Interviewer: A glutamate near the start of the target chain stands out at this site, ringed by arginine and tyrosine side chains from a nanobody. The target is a ParB/Sulfiredoxin domain-containing protein from Cyanobacteriota.

Target sequence: MDIETVPVKMSDIRIPKRSELNELKIRALENSPNSLSSLLHDKKEPIVLYRGTRPYEICNGRHRIYLAAQQGIKVIPAGFN

Starting nanobody sequence: QVQLVESGGALVQPGGSLRLSCAASGFTDDGYMMRWYRQAPGKEREWVAYIVPISDLTGYEDSVKGRFTISRDDARNTVYLQMNSLKPEDTAVYYCAKIELGYDGRVYRSWGQGTQVTVSS

Modelled complex:
Amino acid sequence: MDIETVPVKMSDIRIPKRSELNELKIRALENSPNSLSSLLHDKKEPIVLYRGTRPYEICNGRHRIYLAAQQGIKVIPAGFN
Amino acid sequence: QVQLVESGGALVQPGGSLRLSCAASGFTDDGYMMRWYRQAPGKEREWVAYIVPISDLTGYEDSVKGRFTISRDDARNTVYLQMNSLKPEDTAVYYCAKIELGYDGRVYRSWGQGTQVTVSS
């Protein structure tokens, strides 16, 4: 199922702390042959956020969002659950 | 008010190339996405490619990946869609849209008028 992504400001997302994350997944993403930009676009693994009050909680893509924040990315493509 | 104007649509042979343009004006925020859509006769409008200018992020629908490239010209506030290796299946009216998430949580979409692309021998 294709979720239409929309531009979401990183300042509107609750960015997880590193302690909330799986270190092996972070390392895998850091070592990926694909750029973070490409991984944020991944149609098969879209970033998905929960609707609700701001900041938005993350349904899918916590590790990619963490790394995007570390790289200073301001706006990402994301869908809503 | 946001205004979007598409241009560059034409009749081309299979295997040919076209570059579509989307000139934009009236933007007050930089947290938006520009997206190309297309609509073939009798079909629903589908997304094709997008760019998030402030983050320089791009994405493509699987059927066009490797053949189409979205890009921007910051100085002219214009987004391009370079279409190579065109197929009859690419025949459609192509629309650009500005997409943004409002502070109220609603998604706002502004559309251009569309430009016709026809791929036929």
């Amino acid at each position: 199922m294709d979720i239409e992504t929309v531009p979401v400001k990183m300042s509107d997302i609750r960015i997880p702390k590193r302690s909330e994350l799986n270190e092996l997944k972070i390392r895998a993403l850091e070592n990926s042959p694909n750029s973070l930009s490409s991984l944020l676009h991944d149609k098969k693994e879209p970033i998905v956020l929960y609707r609700g009050t701001r900041p938005y909680e993350i349904c899918n893509g916590r590790h990619r969002i963490y790394l995007a924040a570390q790289q200073g990315i301001k706006v990402i493509p994301a869908g809503f659950n | 008010q946001v205004q979007l104007v598409e241009s560059g649509g034409a009749l081309v042979q299979p295997g040919g190339s076209l570059r579509l343009s989307c000139a934009a004006s009236g933007f007050t925020d930089d947290g938006y996405m520009m997206r190309w859509y297309r609509q073939a006769p009798g079909k629903e409008r589908e997304w094709v490619a997008y760019i998030v200018p402030i983050s320089d992020l791009t994405g493509y629908e699987d059927s066009v990946k490797g053949r189409f490239t979205i890009s921007r010209d910051d100085a002219r506030n214009t987004v391009y869609l370079q279409m190579n290796s065109l197929k009859p299946e690419d025949t459609a009216v192509y629309y650009c849209a500005k997409i943004e998430l409002g502070y109220d949580g609603r998604v706002y979409r502004s559309w251009g008028q569309g430009t016709q692309v026809t791929v036929s021998s």

How do they meet?

Designer: That glutamate, Glu4, forms salt bridges with binder Arg35 and Arg109 and a hydrogen bond with binder Tyr37. The nanobody's binding loops, the CDRs, cover target strands carrying Val6, Pro7, Val75 and Pro77. Numbering runs sequentially along each chain, with no antibody scheme. All structures and outcomes here are computed rather than measured.

Interviewer: With the starting nanobody as the reference, does Ser55Leu hurt its binding?

Designer: Yes, predicted binding suffers badly. Ser55 in CDR2 hydrogen-bonds to the backbone of target Val75. Leucine's side chain cannot make that bond, which may explain why the mutant has no reliable placement.

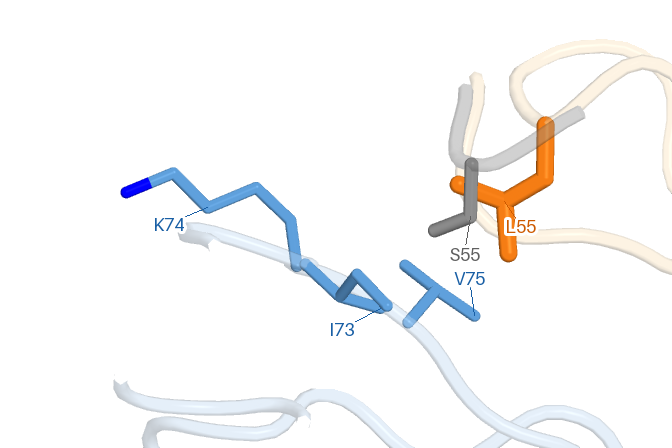
Ser55Leu near target Ile73, Lys74 and Val75, with the old side chain gray, the new one orange and target residues blue. Only one of the repeated predictions is pictured each time, with dashes for its possible hydrogen bonds; some don't hold up in repeat predictions, and the text doesn't count them.

Interviewer: Is Ser55Phe expected to enhance or reduce affinity?

Designer: It is expected to reduce it greatly. Again the hydroxyl that meets target Val75 is gone, and the binding arrangement is uncertain. Both replacements are bigger than serine, so crowding could also contribute.

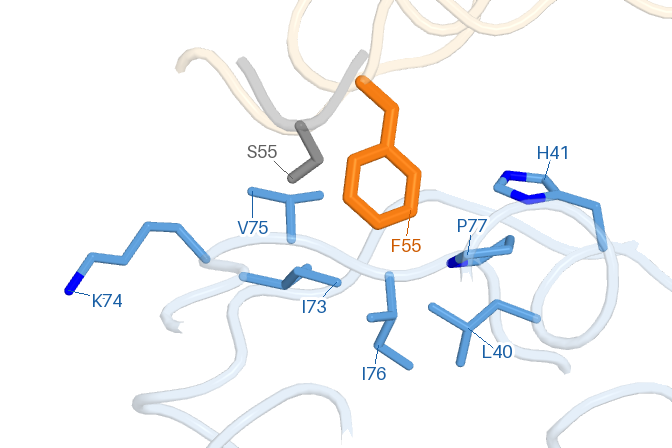
Ser55Phe with target Leu40, His41 and Ile73 through Pro77.

Interviewer: If the Val107Phe mutant were made, would it lose grip on the target?

Designer: Yes, its modelled grip would loosen sharply. Val107 in CDR3 rests against target Val6. An aromatic ring may be too large there, though the mutant yields no dependable structure to check.

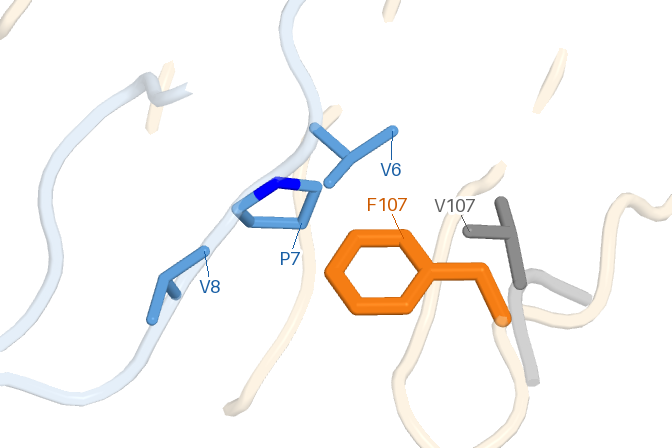
Val107Phe laid onto the reference pose, beside target Val6, Pro7 and Val8.

Interviewer: Does Ile99Leu hurt binding?

Designer: Yes, severely, in the prediction. Ile99 in CDR3 lies against target Val6 and Pro7, and the mutant's contacts are unresolved. Leucine is the same size but branches farther from the backbone, so shape seems to matter.

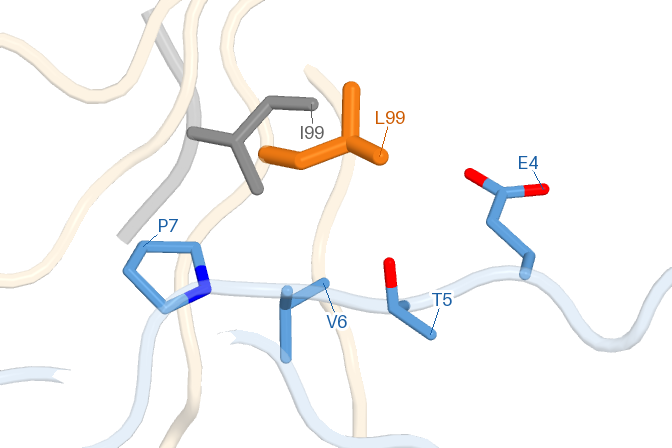
Ile99Leu with target Glu4, Thr5, Val6 and Pro7.

Interviewer: Should Asp29Gln together with Glu100Ile raise or lower affinity?

Designer: The pair is expected to lower it steeply. Asp29 in CDR1 has a salt bridge to target Lys9, which neutral glutamine cannot keep, while Glu100 in CDR3 only grazes target Pro7. No clear complex emerges, and neither swap can be blamed alone.

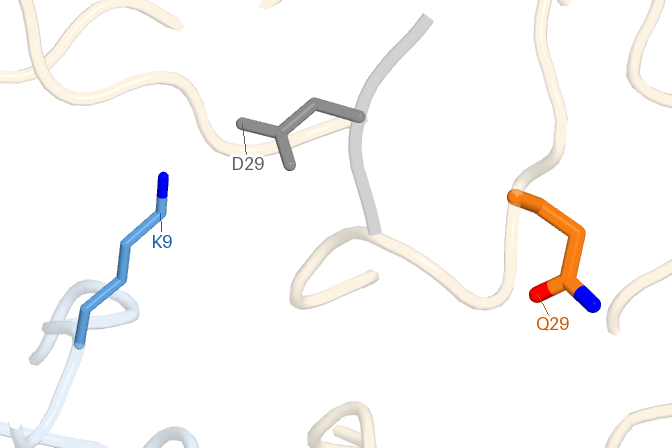
Asp29Gln laid onto the reference pose, near target Lys9.

Interviewer: Would a Leu101Asp mutant lose its grip?

Designer: Yes, its predicted hold would be far weaker. Leu101 in CDR3 nestles against target Tyr56 and Phe80. The mutant cannot be placed with confidence, plausibly because burying a charge against those rings is costly.

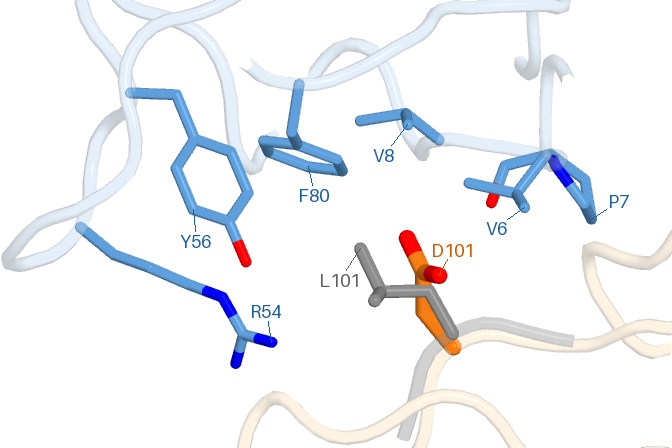
Leu101Asp laid onto the reference pose, with target residues including Val8, Tyr56 and Phe80.

Interviewer: Does Gly31Ala hurt binding?

Designer: No, it is predicted to help, and this mutant becomes the reference. Gly31 in CDR1 only skims target Pro7, Lys9 and Val75, whereas alanine settles against Lys9. The added methyl probably fills a small gap and may also steady the loop.

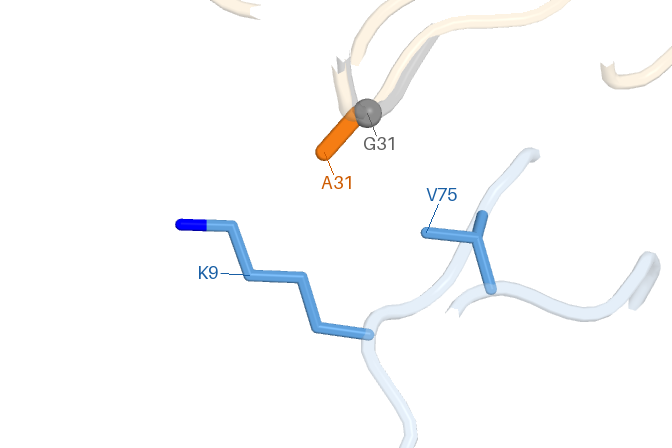
Gly31Ala with target Lys9 and Val75.

Interviewer: With Ala31 in the binder, is Ser55Phe expected to enhance or reduce affinity?

Designer: A large reduction is expected again. The side-chain bond to target Val75 is forfeited and no trustworthy arrangement appears, so the alanine does not seem to compensate.

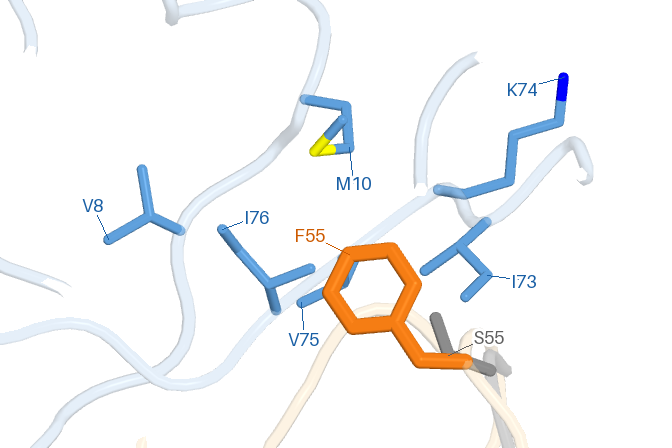
Ser55Phe laid onto the reference pose, with target Val8, Met10 and Ile73 through Ile76.

Interviewer: If Gly105Val were made, would the grip loosen?

Designer: Yes, greatly, as modelled. Gly105 in CDR3 hardly meets target Arg54, and the mutant's placement is unclear, so contacts don't explain it. Perhaps the loop needs a backbone turn that glycine permits and valine resists.

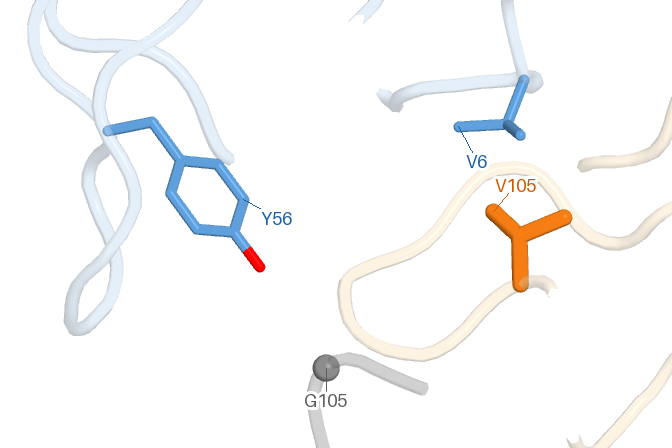
Gly105Val laid onto the reference pose, near target Val6 and Tyr56.

Interviewer: Do Thr58Lys and Tyr103Asp together hurt binding?

Designer: No, predicted binding improves, and both join the reference. Position 58 in CDR2 only brushes target Ser37 and His41, before and after. Position 103 in CDR3 keeps its backbone hydrogen bond to target Arg54 but loses the tyrosine's packing there. Aspartate may suit that positive neighbor, though no salt bridge appears.

Elsewhere, binder Arg35 and Tyr37 now press against target Glu4, and binder Glu61 regains the salt bridge to target Lys43 seen in the starting design. The credit cannot be divided between the swaps.

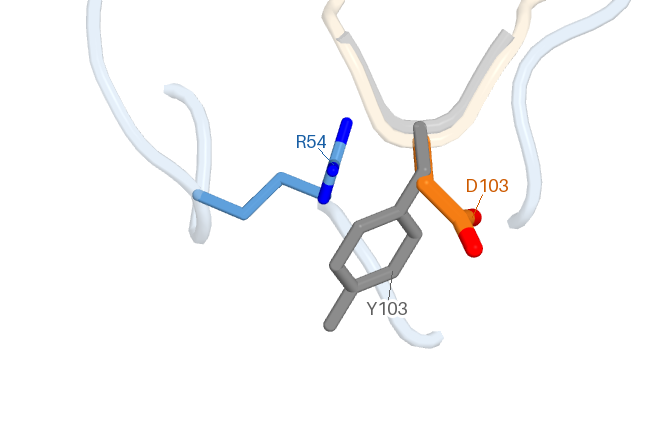
Tyr103Asp with target Arg54.

Interviewer: Is Ile54Gly with Asp104Gly expected to enhance or reduce affinity?

Designer: Expected affinity falls a long way. Ile54 in CDR2 covers target Lys74 and Val75, while Asp104 in CDR3 scarcely reaches target Arg54. The mutant has no convincing fit. Lost packing, floppier loops or both could be responsible.

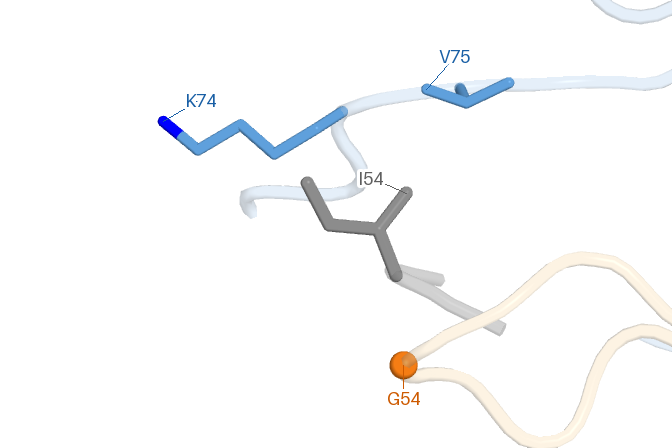
Ile54Gly with target Lys74 and Val75.

Interviewer: Would a Val107Leu mutant lose grip?

Designer: Yes, its computed grip would be much looser. Leucine still meets target Val6, but binder Ile54 loses its packing with target Lys74, and binder Leu101 with target Val8. Taken with the phenylalanine result, this suggests that extra bulk here disturbs the wider fit.

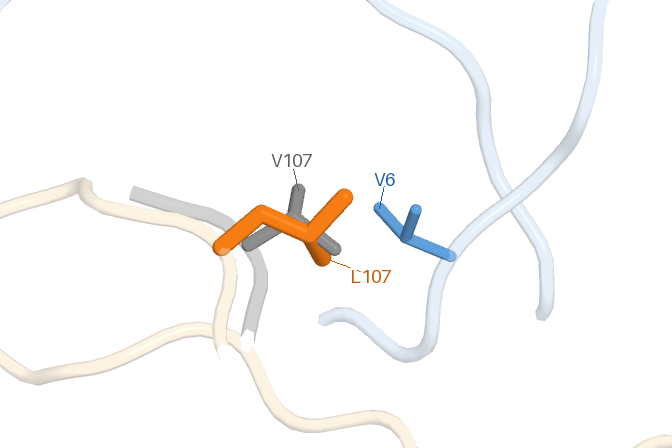
Val107Leu with target Val6.

Interviewer: Does Tyr32Ile hurt binding?

Designer: Yes, the predicted damage is large, and the complex becomes uncertain. Tyr32 in CDR1 makes only glancing contact with target Pro7, too little to explain this. Its ring may instead support the binder's own loops.

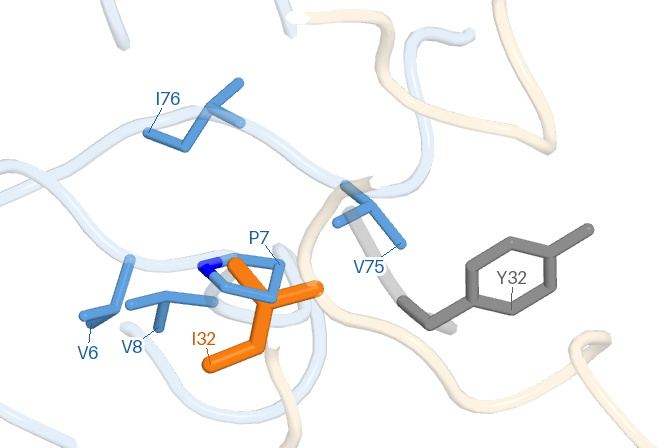
Tyr32Ile laid onto the reference pose, with target Val6 through Val8, Val75 and Ile76.

Interviewer: Should Leu57Phe enhance or reduce affinity?

Designer: It is expected to reduce it. Leu57 in CDR2 sits against the target's helical Ser37 and Leu40 and its strand residue Ile76. Phenylalanine keeps these and adds target Ile73 and Pro77, so the contacts alone don't account for the drop. The ring may fit only with strain.

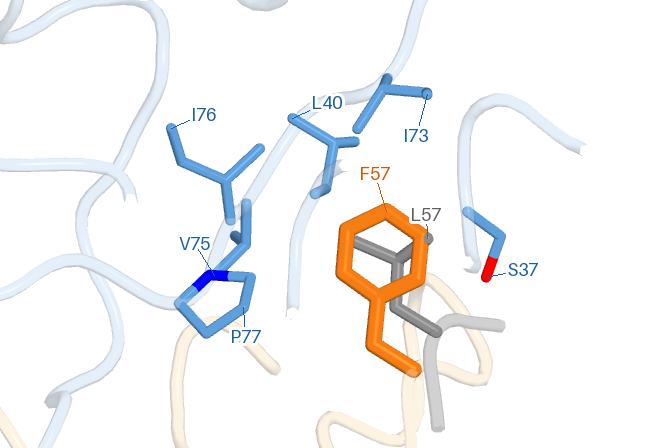
Leu57Phe with target residues including Ser37, Leu40, Ile73, Ile76 and Pro77.

Interviewer: If Tyr50Phe were made, would it lose grip?

Designer: No, its predicted grip stays about the same, and the reference keeps tyrosine. Either ring at this CDR2 position leans on target His41 and Pro77, suggesting that the hydroxyl adds little in this setting.

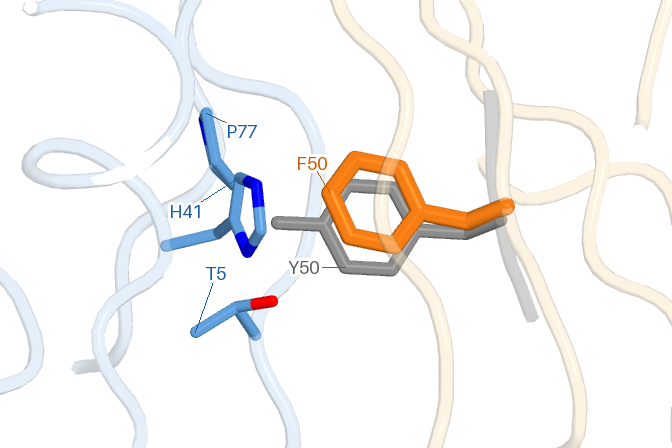
Tyr50Phe with target Thr5, His41 and Pro77.

Interviewer: Do Tyr32Phe and Asp103Gly together hurt binding?

Designer: Yes, modelled binding weakens. Position 32 still just skirts target Pro7, and position 103 retains its backbone bond to target Arg54, so the contacts offer no explanation. The missing hydroxyl, the missing charge or added flexibility could each contribute.

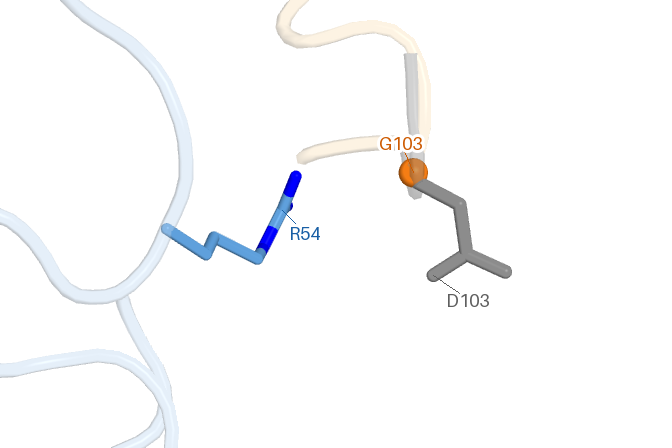
Asp103Gly with target Arg54.

Interviewer: Is Ile99Lys expected to enhance or reduce affinity?

Designer: A severe reduction is expected, with no settled binding arrangement. Lysine brings a charge to where isoleucine covers the target's nonpolar Val6 and Pro7. Since uncharged leucine also fares badly, losing isoleucine's shape may be reason enough.

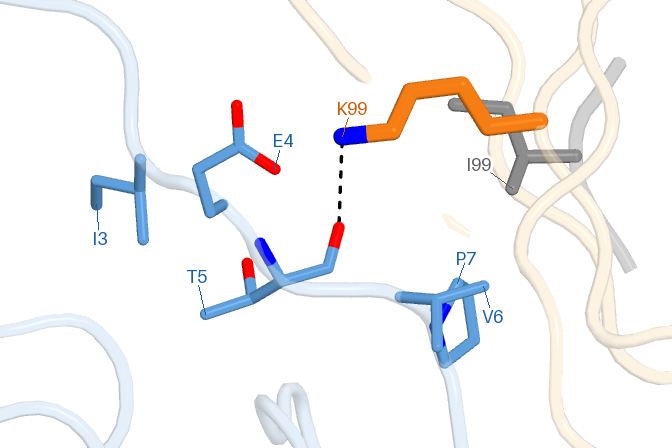
Ile99Lys with target Ile3 through Pro7.

Interviewer: Would a Val52Ile mutant lose grip?

Designer: No, its predicted grip would tighten, and it becomes the reference. Val52 in CDR2 contacts target Val75, while isoleucine also reaches target Ile76 and Pro77. The extra carbon seems to fill space along this hydrophobic strand while preserving valine's branching.

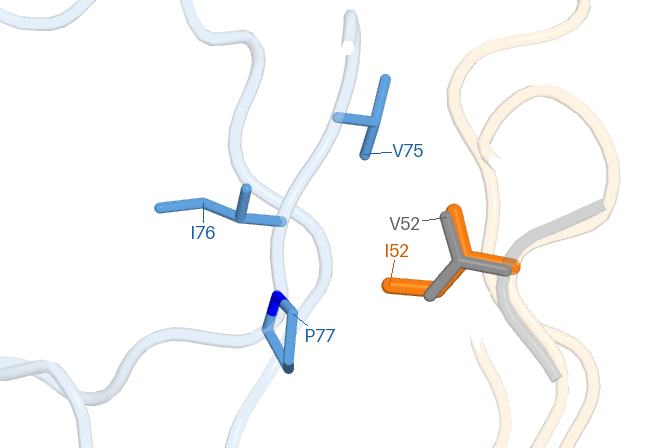
Val52Ile with target Val75, Ile76 and Pro77.

Interviewer: Which design ranks highest overall?

Designer: The one carrying Gly31Ala, Val52Ile, Thr58Lys and Tyr103Asp. Its interface is modelled with confidence, and it is predicted to bind far better than the start.

Its sequence: QVQLVESGGALVQPGGSLRLSCAASGFTDDAYMMRWYRQAPGKEREWVAYIIPISDLKGYEDSVKGRFTISRDDARNTVYLQMNSLKPEDTAVYYCAKIELGDDGRVYRSWGQGTQVTVSS

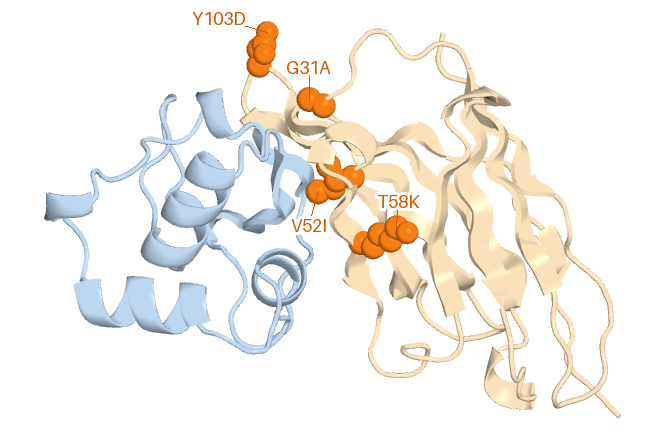
The whole final complex, with the target pale blue, the binder pale orange and side chains that differ from the start as orange spheres.

Interviewer: So what does this target want from a binder?

Designer: The predictions favor closely fitted aliphatic side chains over its strands. Binder Ile99 and Val107 cover target Val6, and binder Ile52, Ile54 and Leu57 line the target stretch from Lys74 to Pro77. They also favor binder Leu101 against target Tyr56 and Phe80, binder Ala31 against target Lys9, and a small hydrogen-bonding serine at binder position 55. Either tyrosine or phenylalanine serves at binder position 50.

Around that core, the best model pairs binder Arg35 and Arg109 with target Glu4, and binder Glu61 with target Lys43, though no mutant probes those residues. Binder Lys58 and Asp103 are favored as a pair.

The predictions argue against extra bulk at binder positions 55, 57 and 107, aspartate at 101, leucine or lysine at 99, and casual changes to Tyr32 or Gly105, however slight their contacts look. The single swaps they reward each add just one carbon where the target appears to have room.